Designing a small helical binder for CcmA

The site on CcmA, the ATP-binding protein of bacterial cytochrome c biogenesis, mixes exposed greasy side chains with charged groups and a polar loop. A binder has to cover the former without stranding the latter away from water. All structures and outcomes here were computed, and no binding was measured in an experiment.

Target sequence: MRGGRTVFAHLDFALAPGEALLLRGPNGSGKSSLLLLLAGLIPRAGGTLLWEGETVDPRAPDWHARFHFVGHADGASRVLTVAENLRFLAGLAGGGDVEAALSAFDLAELADRPVRWLSAGQKRRLALARLLLVPRPLWLLDEPAVGLDAARRRRLEDHIREHRARGGICVVASHGDVALDDPLVLDFGEAA

Starting binder: PSLIEEAELLLSMAKFYRDKGDYKKLEIVKDNLRKVKRFIEDEGLNTPEYKDVYQRIKEVLAQ

Backbone model:
């Protein structure tokens, strides 16, 4: 099973089950743009996206059900509690494991806390908890360790490892603060 | 995101699920809209932007 094939301005790559792609390079080099393009959040200039050998419409709901996208924005409702945010997302996905998501980044003690009262780091942990709420084969992670302490960074690395062990695929934009086992690397550090 | 941006997203989602006839997900979105409406009321948020989204939330909830 292959996760997909993406083309980005003369880029061509493919990922098999269990593989990770590390996007390296300075800010503004195209890493976040590639993730947004894969998520269907910006239009592409050309090329094709394949999932298991089939052409994908990046804007279609059935494609959006194949992945989690965790970007810079936390995306959580500020009027809801931590648990209410997770239940809302699970409801839209047709189900989910709120307890697994709460446990993923040690949020159980914050479950009844309104999101507007969370620290930036706690909001980041909530955004990442979505990865464990609903199983999805592809994870698109934009600087996922930013705002995490060392313990939570290790939790993220363990979750990625477990995801990959089950055949999951991830694409991670990082400046080296997330340790990935044997990743494929795409370097965006183009010369001036 | 700001509360205005959150309300706008929820209103768009409600229209999307209503247009698709996905009334199960529409009710999930409406539950969230009720909580946003309650928050606007409780906090006394009455700028023109909040008055606009508040009225639009009421219209969606009345459907």

The starting binder, which served as the first reference, laid two helices across the target's loop from G75 to L80 and the helical surface bearing E84, F88, G91 and L92. Each variant was built from the reference, the best design so far, and compared with it.

The first variant combined E6A, K35Y and V36I. On the binder's first helix, E6 had hydrogen-bonded to the target's S77 and the backbone of R78. On the second, K35 had lain against L80 and formed a salt bridge with E84, while V36 grazed V79. The variant came out far behind in the prediction, with no reliable pose. Losing polar anchors was a plausible cause, but no single swap could be blamed.

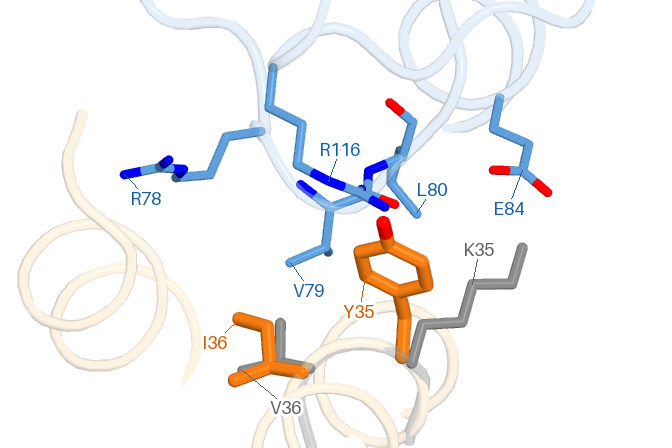
K35Y and V36I overlaid on the reference pose near target R78, V79, L80, E84 and R116, with old side chains gray, new ones orange and target residues blue. Throughout, dashed lines are the polar contacts of just the one model drawn; some don't hold up in repeat predictions, and the text doesn't count them.

I28F enlarged a second-helix residue that had nestled against the target's F88, G91 and L92. It was predicted to be very damaging, and the binder's placement became uncertain. Glycine lets a neighbor approach the target's backbone closely, and a rigid ring may have been too bulky there.

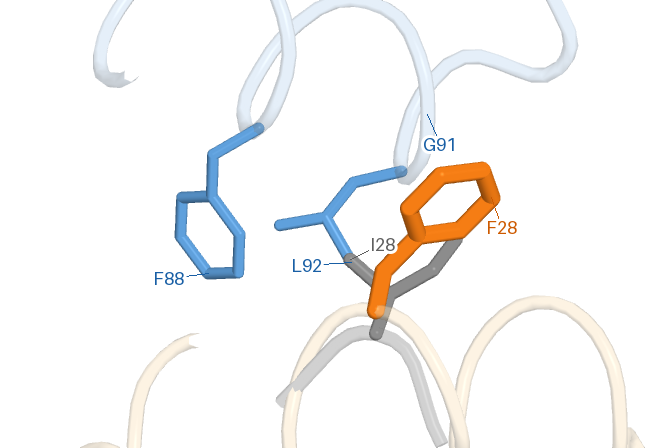
I28F beside target F88, G91 and L92.

Next door, V29I added a carbon to a residue that had only brushed the target's F88 and L92. The swap was predicted to be harmless, with no clear gain, and was not kept. I29 packed against both residues, but binder Y17 lost contact with L92, perhaps canceling the benefit.

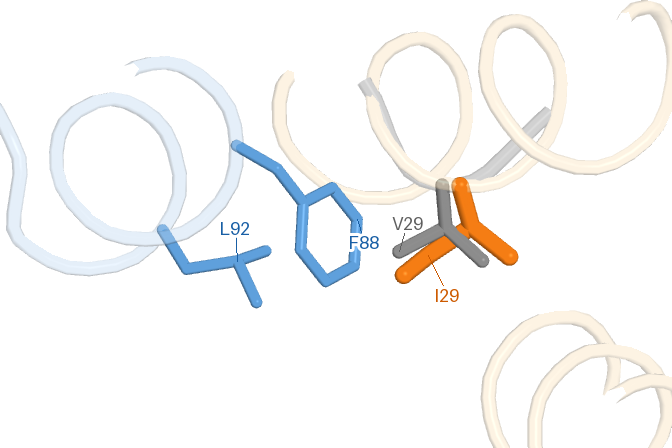
V29I beside target F88 and L92.

K35Q replaced the lysine that had met the target's L80 and E84 with a neutral amide. It ranked far lower and gave no trustworthy pose. Glutamine cannot form a salt bridge, so the positive charge probably mattered, although its shorter reach could also have contributed.

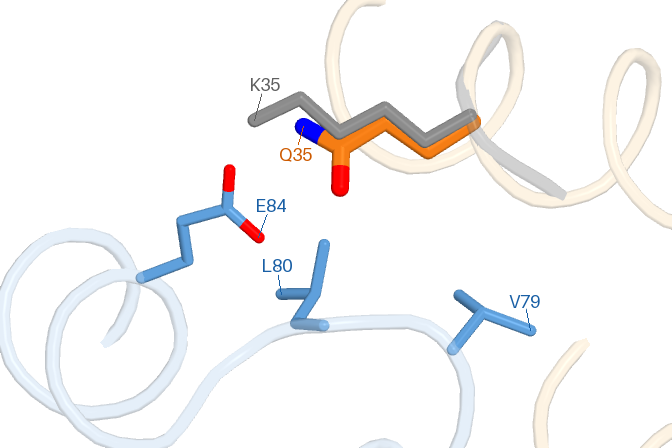
K35Q overlaid on the reference pose near target V79, L80 and E84.

P1D, K35V and F39D came together. The binder's terminal P1 had skimmed the target's A76 and R78, K35 had paired with E84, and F39 on the second helix had rested on V79 and R116. The combination was predicted to be very harmful and left the pose unresolved. It removed both a charge pair and an aromatic cover for V79, and either loss might have sufficed.

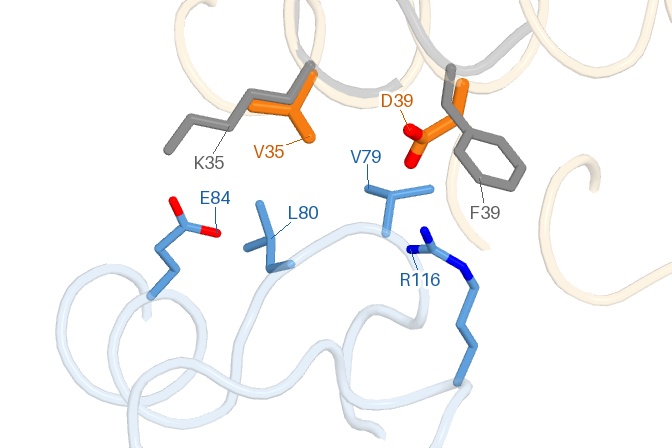
K35V and F39D overlaid on the reference pose near target V79, L80, E84 and R116.

I28V trimmed the side chain that had touched the target's F88, G91 and L92. This variant came out behind in the prediction, without a dependable pose. With these neighbors, valine may have filled the space less well.

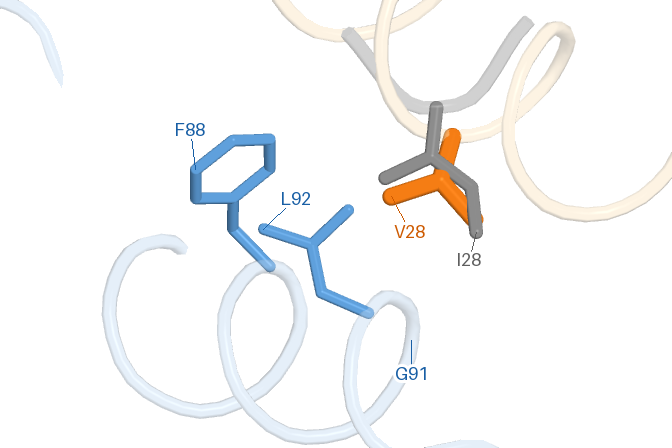
I28V beside target F88, G91 and L92.

K25E reversed the charge of a second-helix residue that had packed on the target's L92 and hydrogen-bonded to its backbone. It ranked far lower, with no settled binding position. A carboxylate cannot donate a hydrogen bond to a backbone carbonyl, which was the likely difficulty.

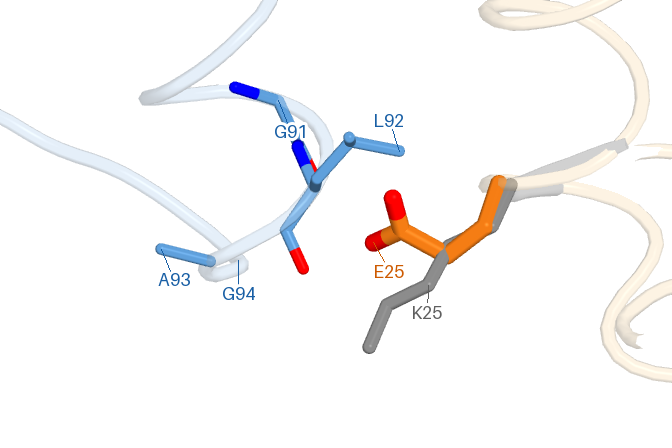
K25E overlaid on the reference pose near target G91, L92, A93 and G94.

L3N made a polar residue of a first-helix leucine that had lightly touched the target's R78 and V79. The prediction put it far behind and could not place it reliably. Such faint contacts did not explain so large a loss.

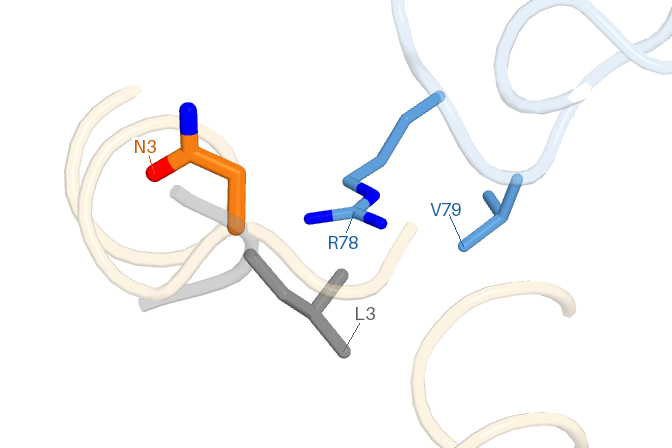
L3N overlaid on the reference pose near target R78 and V79.

Another variant joined E6L, I28Y and F39W. E6 had bonded to the target's S77 and R78, I28 had met F88, G91 and L92, and F39 had covered V79 and R116. The set was predicted to be severely damaging, and no convincing pose emerged. The ring at position 28 recalled I28F, though the lost hydrogen bonds or the larger tryptophan could also have been responsible.

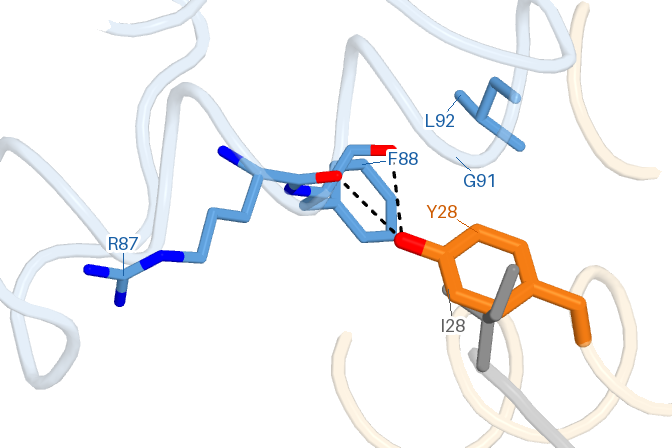
I28Y beside target R87, F88, G91 and L92.

L3W put a large aromatic group where leucine had grazed the target's R78 and V79. It ranked far lower, its placement uncertain. Taken with L3N, this suggested that leucine's particular shape suited the position, possibly by supporting the binder's own fold.

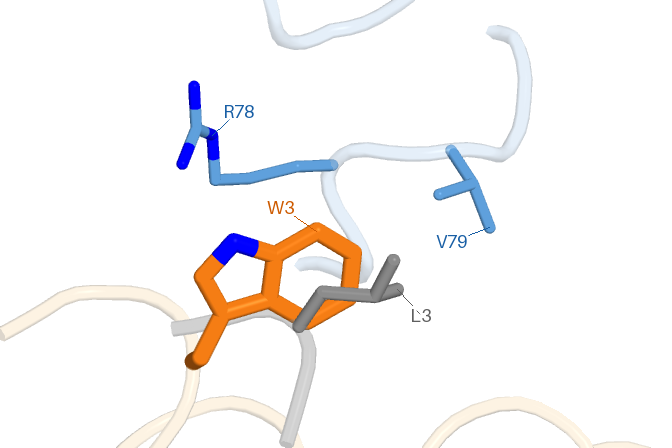
L3W beside target R78 and V79.

Y17A removed a first-helix ring that had leaned on the target's L92. It was predicted to be harmful and yielded no secure pose. Alanine presumably left that leucine less covered, or loosened the packing between the binder's helices.

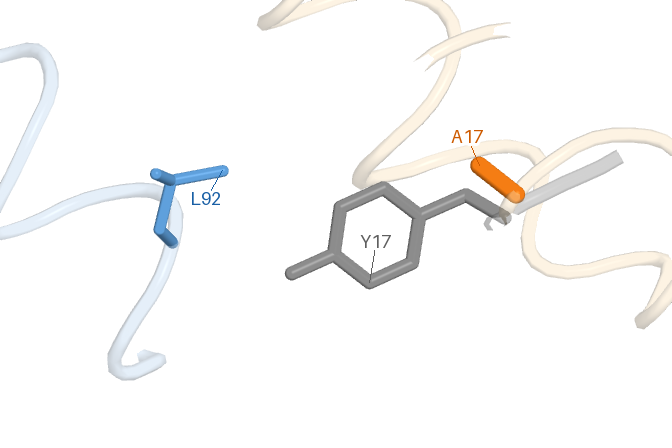
Y17A beside target L92.

V29A shrank the valine at the fringe of the target's F88 and L92. It came out far behind in the prediction, with the pose in doubt. Since isoleucine had been tolerated, the position seemed to need some hydrophobic bulk, perhaps to brace its neighbors.

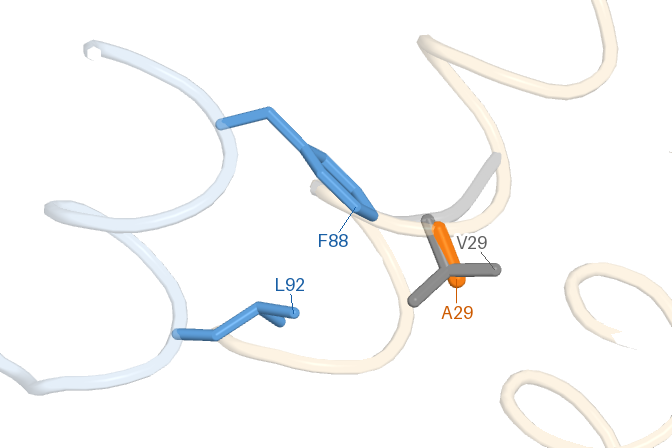
V29A overlaid on the reference pose near target F88 and L92.

K25R, K35L and V36A were tried together. K25 had bonded to the target's L92 backbone, K35 had paired with E84, and V36 had just reached V79. The variant ranked far lower and lacked a credible pose. Every variant without K35 had fared badly, making that swap the leading suspect, though the others were not isolated.

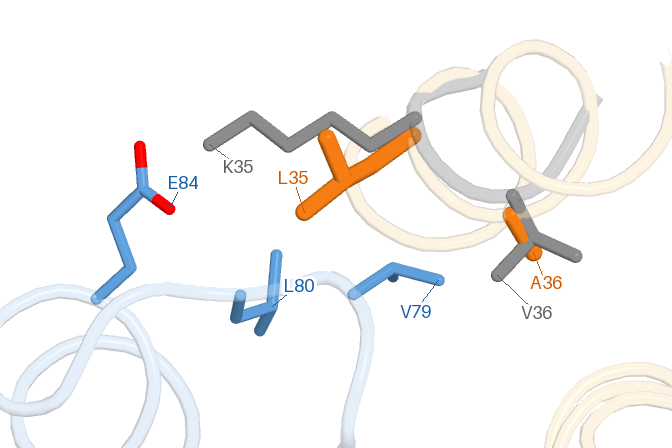
K35L and V36A overlaid on the reference pose near target V79, L80 and E84.

P1M replaced the terminal proline that had skimmed the target's A76 and R78. It was predicted to be advantageous and became the reference. M1 packed against G75, probably because its long, flexible side chain could reach a stretch of loop that proline could not.

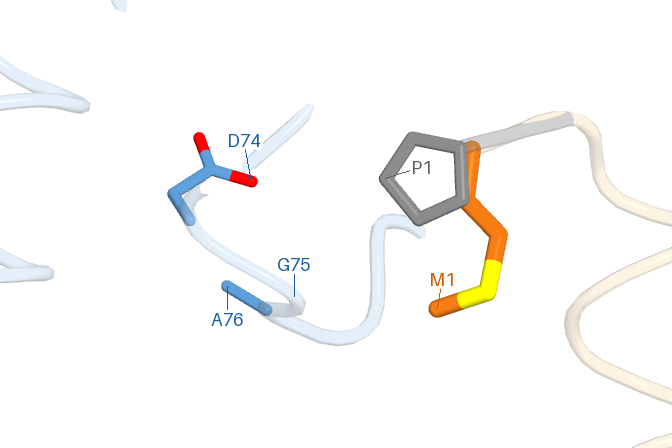
P1M beside target D74, G75 and A76.

N32Q lengthened a second-helix residue that had sat against the target's L80 and F88. It ranked about level with the reference and was set aside. Q32 kept those contacts and hydrogen-bonded to S77, and binder M13 reached L92, but the salt bridge from K35 to E84 disappeared. The gains and the loss may have balanced.

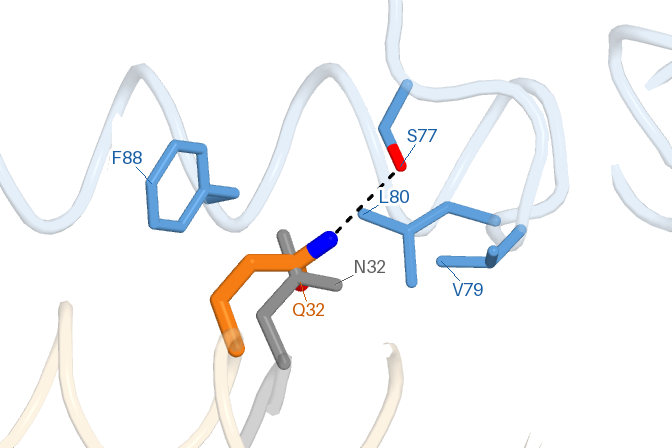
N32Q beside target S77, V79, L80 and F88.

Y17F, K25R and I28V were then combined. In the reference, Y17 had touched the target's L92, K25 had packed on it and bonded to its backbone, and I28 had met F88 and G91. The variant came out ahead in the prediction, and all three swaps were carried forward. F17 and R25 preserved the old contacts, while V28 and binder M13 now also touched L92. The group may have fitted more closely around that leucine, but no one swap could be credited. I28V had ranked lower alone, so its effect apparently depended on the surrounding residues.

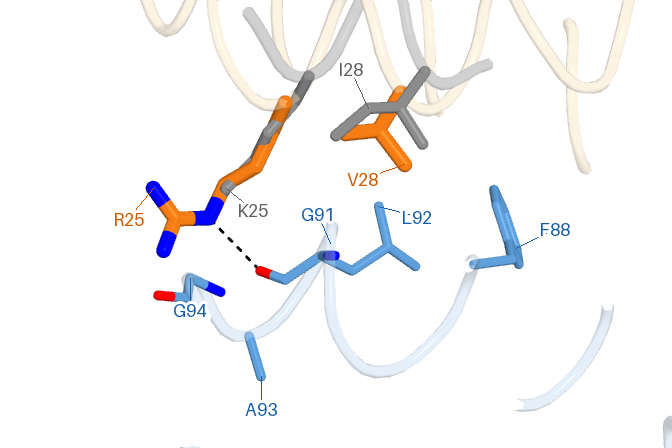
I28V and K25R beside target F88, G91, L92, A93 and G94.

N32R put a long, positively charged side chain where asparagine had touched the target's L80 and F88. It was predicted to be very helpful and became the reference. R32 kept both contacts, while binder L3 now packed on R78 and K35 on V79. Arginine's carbon chain may have covered the greasy surface better and settled the binder against the loop. It formed no salt bridge of its own in the model.

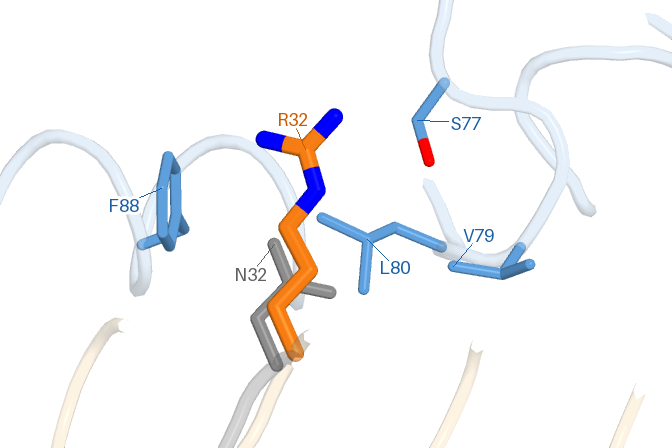
N32R beside target S77, V79, L80 and F88.

That variant was the best overall. It carried P1M, Y17F, K25R, I28V and N32R, ranked far above the start, and had a confidently predicted interface.

Final binder: MSLIEEAELLLSMAKFFRDKGDYKRLEVVKDRLRKVKRFIEDEGLNTPEYKDVYQRIKEVLAQ

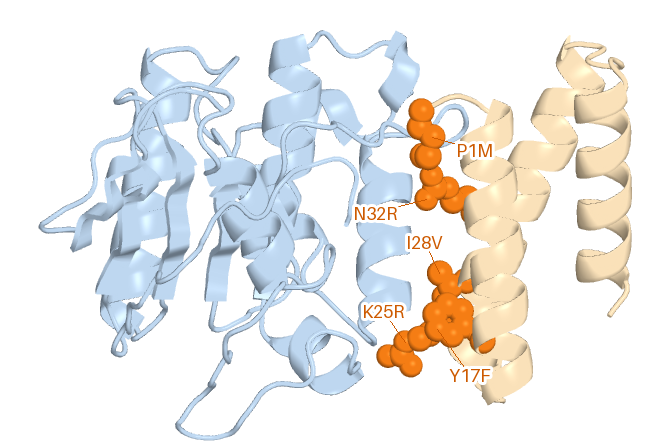
The final complex, with the target pale blue, the binder pale orange and side chains changed from the start as orange spheres.

The predictions favored a close hydrophobic fit around the target's F88, G91 and L92, supplied by binder L10, M13, an aromatic residue at 17 and a compact branched one at 28, with valine or isoleucine beside it at 29. They also favored long, basic side chains at the borders: a hydrogen-bond donor at 25 for the L92 backbone, arginine at 32 over L80 and F88, and lysine at 35 facing E84. Along the target's loop, the best design placed methionine at 1 against G75, leucine at 3 against R78, and V36 and F39 against V79, while E6 bonded to S77 and R78. Positions 6, 36 and 39 were never varied alone, so their needs remained less certain. The predictions argued against rings at 28, an acid at 25, alanine at 17 or 29, asparagine or tryptophan at 3, and giving up the lysine at 35.